The target is a Rad60/SUMO-like domain-containing protein from Brassiceae.

Target sequence (residues cited without a prefix): MMRSKRCRAPQEKITLKVTNLEDEGKDVYEIGVHVHLERLMLDYCQRRNLDYTTLSFIFNGTFIRPLQTPAQLMMENDDIIDTVMDQGSAGTNEGTA

Starting antibody Fv (heavy chain H: and light chain L:, each numbered sequentially): VH: QVQLQESGPGLVKPSETLSLTCTVSGFSISGNYWHWVRQAPGKGLEWLGVIDGDGDTHYNTPFTSRLTISVDTSKNQFSLKLSSVTAADTAVYYCARDGTNAFDHWGQGTLVTVSS VL: EIVLTQSPDFQSVTPKEKVTITCRASQSAKYELHWYQQKPDQSPKLLIKHISTLESGIPSRFSGSGSGTDFTLTINSLEAEDAATYYCQQDLMTPFTFGQGTKLEIK

Backbone model:
Amino acid sequence: MMRSKRCRAPQEKITLKVTNLEDEGKDVYEIGVHVHLERLMLDYCQRRNLDYTTLSFIFNGTFIRPLQTPAQLMMENDDIIDTVMDQGSAGTNEGTA
Amino acid sequence: QVQLQESGPGLVKPSETLSLTCTVSGFSISGNYWHWVRQAPGKGLEWLGVIDGDGDTHYNTPFTSRLTISVDTSKNQFSLKLSSVTAADTAVYYCARDGTNAFDHWGQGTLVTVSS
Amino acid sequence: EIVLTQSPDFQSVTPKEKVTITCRASQSAKYELHWYQQKPDQSPKLLIKHISTLESGIPSRFSGSGSGTDFTLTINSLEAEDAATYYCQQDLMTPFTFGQGTKLEIK
Repeated sequence: MMRSKRCRAPQEKITLKVTNLEDEGKDVYEIGVHVHLERLMLDYCQRRNLDYTTLSFIFNGTFIRPLQTPAQLMMENDDIIDTVMDQGSAGTNEGTA
Repeated sequence: QVQLQESGPGLVKPSETLSLTCTVSGFSISGNYWHWVRQAPGKGLEWLGVIDGDGDTHYNTPFTSRLTISVDTSKNQFSLKLSSVTAADTAVYYCARDGTNAFDHWGQGTLVTVSS
Repeated sequence: EIVLTQSPDFQSVTPKEKVTITCRASQSAKYELHWYQQKPDQSPKLLIKHISTLESGIPSRFSGSGSGTDFTLTINSLEAEDAATYYCQQDLMTPFTFGQGTKLEIK
């Protein structure tokens, strides 16, 4: 049997937990490892009736950007994403976590 | 020395498909985000969509039914197809690299005219 | 969708003067606001990323400031080669968007 050329691996899914602002609980998500994390972040905001532009999502001390994927950030099952409220109009660049 | 170069037909008939290729040199197409941006004559910049090195895409809302962006890693190229074009699709088309969460490298642009 | 509105649309300016261009976002763009310069018949060029960080090779007369929804590009002592159209752009959320542009001309 001939092996064909390599193709992109099937989409693997992982479970991620997002820290809840209201009660410090965690919302659980299943997401493909190649899916843009914007999908998760927007869904979290929609479920919680939060304004996406008022929160930051943090993994391993670094802000998550919309086009990043779990694979690119080397996320594993049960990894935790933290949320923080953004500072308003502070007038300085405060993009570091 | 990263270089991006758009190529493709400069004239497309209405209702047909606009097809462009961006050839990337000096950088591997893997590990980056690759964008298409267009500019109608005398108008501003319009973001069309993005593809990453894994082939995952996101398209601007008006284009989701007509736009396809693809990547060919063996040629270090990514491509745009826009179907069912009209005169409103006449524009200079740019490819761009997103290496630092901003468009830090741009192709020189190619004008595509949609005309009978 | 985050809409970026620039002001003014057009400005005719004298060399050596200070120029200020504003960009207002319809909702917060946080720190994900960038500025590009486009000279006639040229591709856009990144000037400033993340509100205030100058891209390598950009003259220090260019600066950026602001936060949240209100952002400013400043040219502290305008030079003739600065005649161009300037765009702000956000990549906080898809679809990524540009301001409508501000055209600067030399008097």

All structures and binding outcomes here come from computation, not from experiment.

## Trial 1

Q: L:Leu92, in CDR-L3, hydrogen-bonds through its backbone to target Tyr52. Would L:L92W bind better or worse than the starting design, our first incumbent?

A: Worse, by prediction. The variant has no reliable modelled pose. Tryptophan could make the same backbone bond, so its bulk may be the problem.

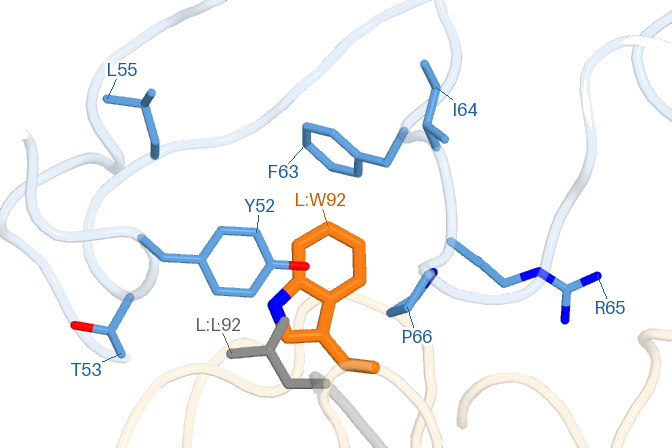
L:L92W near target Tyr52 and Thr53, with the old side chain gray, the new one orange and target residues blue. Only one of the repeated predictions is pictured each time, with dashes for its possible hydrogen bonds; the description keeps to bonds found in a majority of the models.

## Trial 2

Q: L:Thr94, in CDR-L3, rests against helical Glu38 and hydrogen-bonds to it through both backbone and side chain. Is it true that L:T94S would impair recognition?

A: True, predicted recognition is impaired, and the pose becomes uncertain. Serine keeps the hydroxyl, which suggests that threonine's methyl group adds packing or holds that hydroxyl toward Glu38.

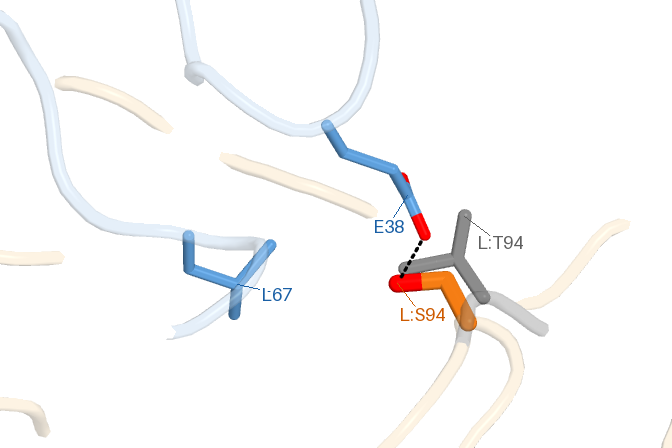
L:T94S with target Glu38 and Leu67.

## Trial 3

Q: L:Met93, in CDR-L3, lies against Tyr52. Would L:M93I be a gain or a loss for binding?

A: Neither is predicted, so methionine stays. Isoleucine keeps the Tyr52 contact and reaches Leu42, while H:Asp56 gains contact with His36. Either hydrophobic side chain seems adequate.

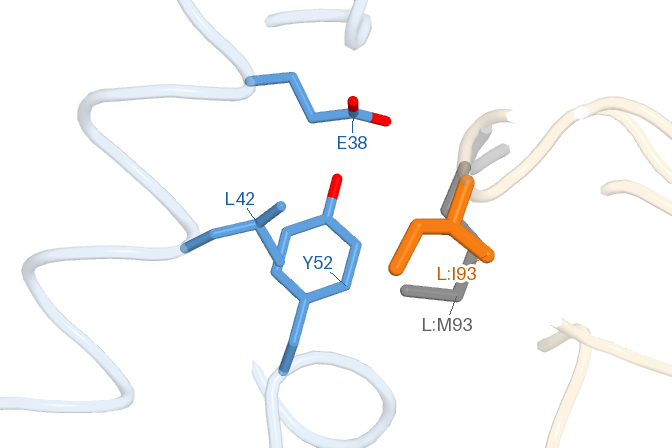
L:M93I with target Glu38, Leu42 and Tyr52.

## Trial 4

Q: H:Tyr33, in CDR-H1, presses against Leu67 and hydrogen-bonds to its backbone and to Gln72. Does H:Y33F retain, exceed or fall short of the incumbent's binding?

A: It is predicted to fall short, with no dependable pose. Phenylalanine lacks only the hydroxyl, so hydrogen bonding probably matters here alongside ring packing.

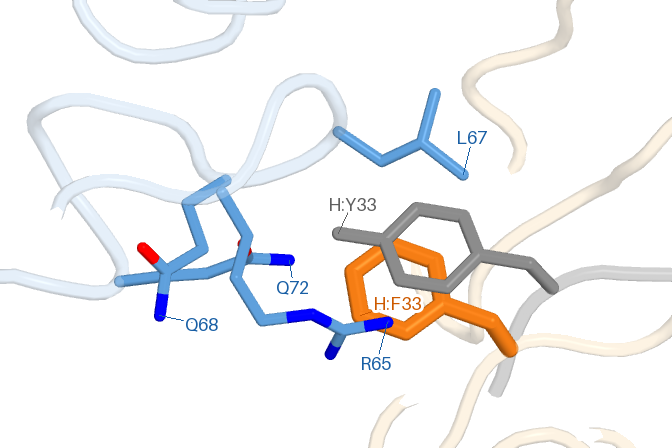
H:Y33F with target Leu67, Gln68 and Gln72.

## Trial 5

Q: H:Asp56, in CDR-H2, forms a salt bridge with Arg8. In which direction does H:D56T push binding?

A: Sharply upward in the prediction, making this the new incumbent. Threonine gives up the salt bridge, hydrogen-bonds to the His34 backbone and nestles against His36. Elsewhere, H:Asn101 loses its hydrogen bond to Arg65. A compact side chain offering both hydroxyl and methyl groups apparently suits this histidine-bearing loop better than a carboxylate.

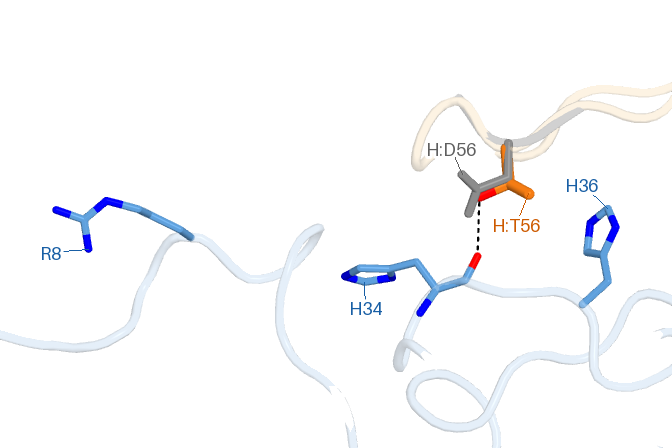
H:D56T with target Arg8, His34 and His36.

## Trial 6

Q: L:Phe96, in CDR-L3, covers Pro66 and Leu67. Would L:F96V bind better or worse than the incumbent?

A: Far worse, according to the prediction, and the variant cannot be placed reliably. Valine is still hydrophobic but probably too short to replace the ring against this nonpolar stretch of loop.

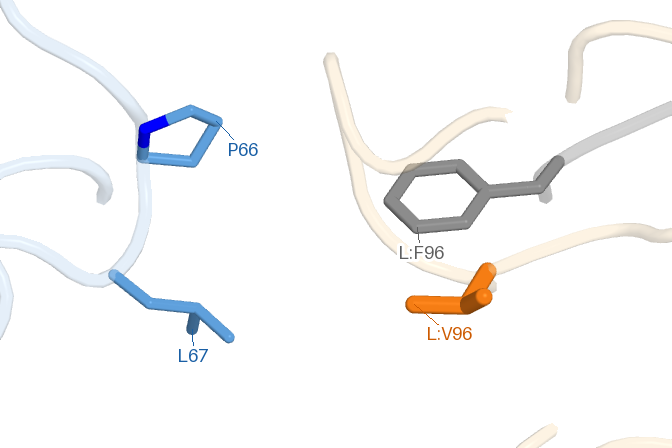
L:F96V with target Pro66 and Leu67.

## Trial 7

Q: H:Tyr59, in CDR-H2, has no consistent target contact, while H:Asn101, in CDR-H3, leans on Arg65. Is it true that H:Y59L + H:N101G would impair recognition?

A: Not true; predicted recognition improves, and both substitutions are kept. H:Leu59 likewise has no regular partner, and H:Gly101 only grazes Arg65. Glycine might ease crowding or loop strain, but the contacts do not explain the gain, and neither substitution can be credited alone.

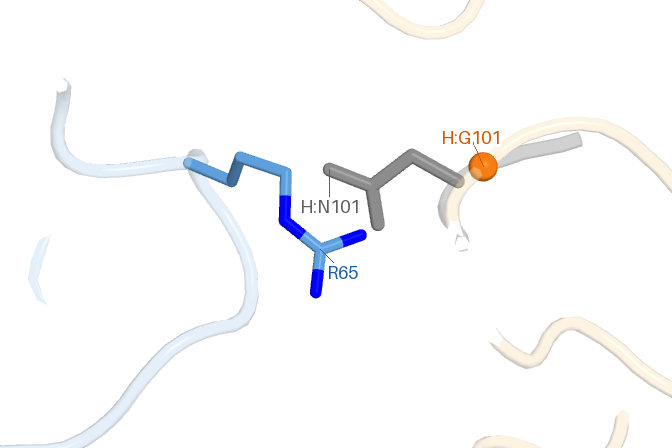
H:N101G with target Arg65.

## Trial 8

Q: H:Tyr33 packs against and hydrogen-bonds to both Leu67 and Gln72, while H:Gly99, in CDR-H3, just brushes Arg65. Would H:Y33V + H:G99A be a gain or a loss?

A: A large predicted loss, leaving no trustworthy pose. Removing tyrosine's ring and hydroxyl is a plausible cause, although this pair alone cannot separate that from the effect of alanine.

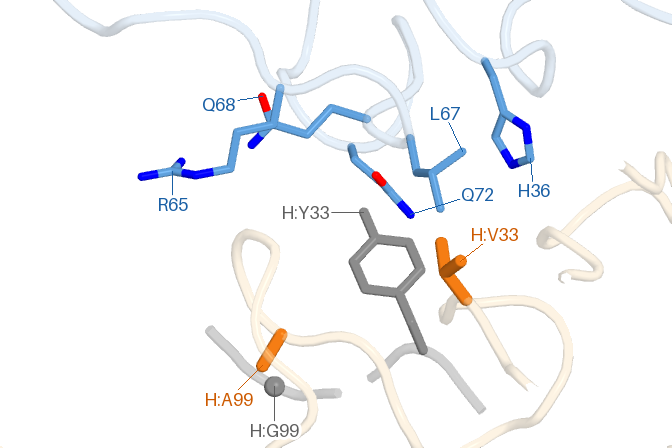
H:Y33V + H:G99A with target Arg65, Leu67 and Gln72.

## Trial 9

Q: H:Thr57, in CDR-H2, makes only glancing contact with His36. Does H:T57S retain, exceed or fall short of the incumbent's binding?

A: Its computed binding falls short. Serine touches His36 just as lightly, so the contacts offer no explanation.

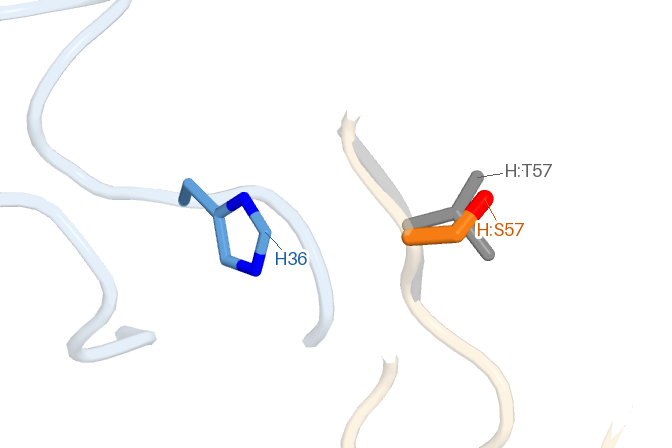
H:T57S with target His36, the old binder superimposed on the new pose.

## Trial 10

Q: H:His58, in CDR-H2, skims His36 and Glu38. L:Lys30, in CDR-L1, lies along Thr53 and Asp86, hydrogen-bonds to the Leu55 backbone and forms a salt bridge with Asp86. In which direction does H:H58G + L:K30I push binding?

A: Steeply downward, by prediction, with the pose unresolved. Isoleucine can make neither of lysine's polar interactions, and glycine may loosen CDR-H2. Either or both could be responsible.

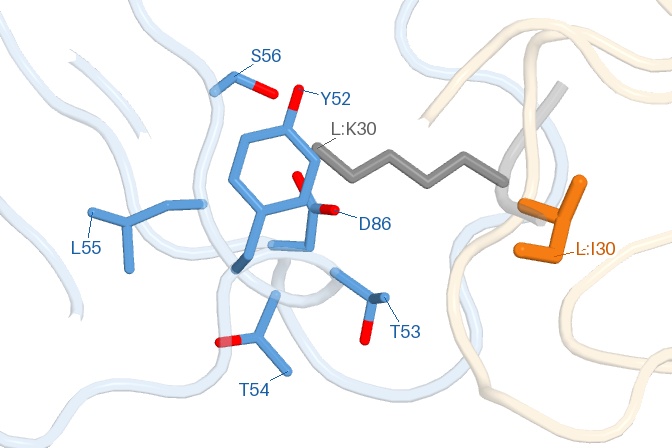
L:K30I with target Thr53, Leu55 and Asp86.

## Trial 11

Q: H:Asp52, in CDR-H2, hydrogen-bonds to helical Gln72. Would H:D52Q bind better or worse than the incumbent?

A: It is expected to bind far worse, and no clear pose emerges. Glutamine can also form hydrogen bonds, so the site probably depends on aspartate's shorter reach, its charge or both.

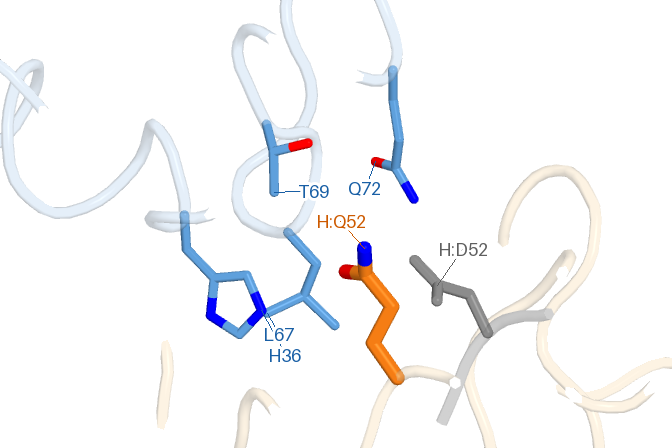
H:D52Q with target His36, Thr69 and Gln72.

## Trial 12

Q: H:Gly99, in CDR-H3, scarcely reaches Arg65. Is it true that H:G99K would impair recognition?

A: Not true; modelled recognition improves, and this variant becomes the incumbent. Lysine makes no lasting target contact, but the pose shifts and H:Tyr33 loses its bond to the Leu67 backbone. These contacts do not account for the gain, which may arise indirectly through loop shape.

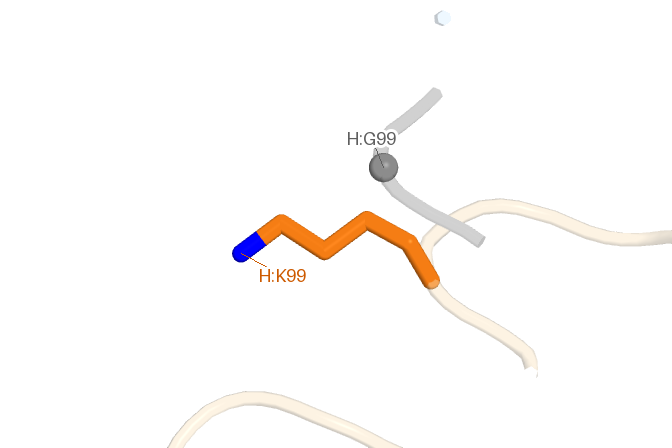
H:G99K, with no target residue near enough to draw.

## Trial 13

Q: H:Thr57 still just grazes His36. Would H:T57E be a gain or a loss?

A: Neither one, in the prediction, so threonine stays. Glutamate also grazes His36, and H:Thr56 picks up contact with Thr69. Why glutamate is tolerated when serine is not remains unclear.

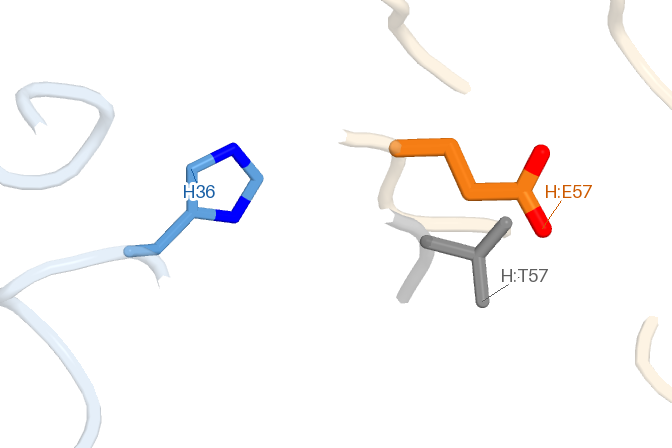
H:T57E with target His36.

## Trial 14

Q: H:Thr100, in CDR-H3, hydrogen-bonds through its backbone to Arg65. Does H:T100F retain, exceed or fall short of the incumbent's binding?

A: It is predicted to fall short. Phenylalanine keeps the bond and adds packing against Arg65, while H:Tyr33 regains its Leu67 backbone bond but loses its packing against Gln72. The bulky ring may disturb the fit elsewhere more than it helps locally.

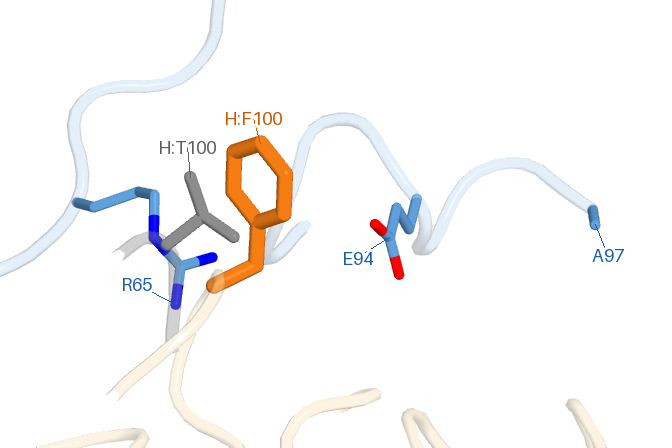
H:T100F with target Arg65, Glu94 and Ala97.

## Trial 15

Q: H:Tyr33 now sits against Leu67 and Gln72 and hydrogen-bonds to the latter. In which direction does H:Y33V alone push binding?

A: Far downward in the prediction, with no reliable pose. Valine is thus damaging even without the alanine of trial 8. Phenylalanine's milder penalty, though against a different incumbent, suggests that the ring contributes as well as the hydroxyl.

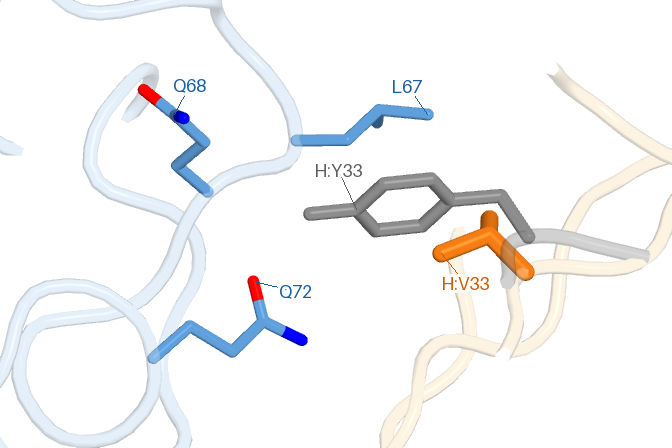
H:Y33V with target Leu67, Gln68 and Gln72, the variant superimposed on the earlier design's pose.

## Trial 16

Q: H:Thr56 bonds to the His34 backbone and rests on His36, while L:Tyr31, in CDR-L1, lies across target loop residues Thr92, Asn93 and Glu94. Would H:T56N + L:Y31R bind better or worse than the incumbent?

A: Worse, by prediction. H:Asn56 only brushes His34, His36, Thr69 and Gln72, and L:Arg31 finds no stable partner. The pose shifts and H:Asp98 gains a salt bridge with Arg65. However, H:Tyr33 stops packing against Gln72, H:Asp54 stops packing against His34, and L:Lys30 loses a hydrogen bond to Ser56. The scattered losses probably outweigh the new bridge, though neither substitution can be blamed alone.

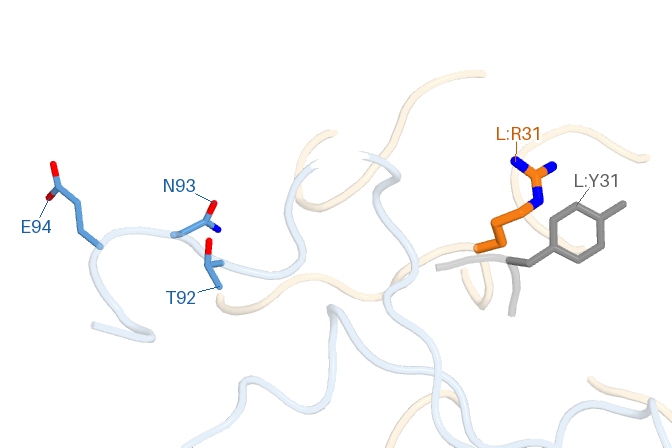
L:Y31R with target Thr92, Asn93 and Glu94.

## What the predictions favor

The best design carries H:D56T + H:Y59L + H:G99K + H:N101G. It is predicted to bind far better than the start, with a confidently modelled interface.

Its sequence: VH: QVQLQESGPGLVKPSETLSLTCTVSGFSISGNYWHWVRQAPGKGLEWLGVIDGDGTTHLNTPFTSRLTISVDTSKNQFSLKLSSVTAADTAVYYCARDKTGAFDHWGQGTLVTVSS VL: EIVLTQSPDFQSVTPKEKVTITCRASQSAKYELHWYQQKPDQSPKLLIKHISTLESGIPSRFSGSGSGTDFTLTINSLEAEDAATYYCQQDLMTPFTFGQGTKLEIK

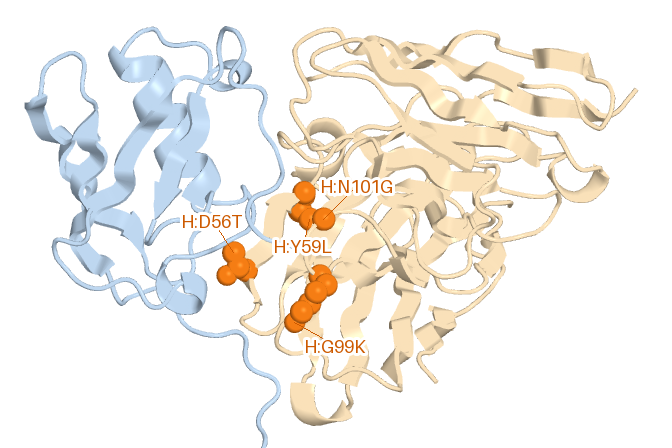
The whole final complex, target pale blue and binder pale orange, with side chains that differ from the start as orange spheres.

On the heavy chain, the predictions favor tyrosine's ring and hydroxyl at H:33 against Leu67 and Gln72, a short carboxylate at H:52 for Gln72, and threonine at H:56 for His34 and His36. Lysine at H:99 and the pairing of H:Leu59 with H:Gly101 also help, perhaps indirectly.

On the light chain, they favor threonine at L:94 for Glu38, an aromatic ring at L:96 over Leu67, and a hydrophobic methionine or isoleucine at L:93 beside Tyr52. L:Lys30, paired with Asp86, and L:Tyr31, spanning Thr92 to Glu94, look worth keeping, though each is replaced only alongside another substitution.

The predictions argue against shrinking H:Tyr33 or L:Phe96, trimming L:Thr94 or H:Thr57 to serine, placing glutamine at H:52, and adding bulky aromatics at L:92 or H:100.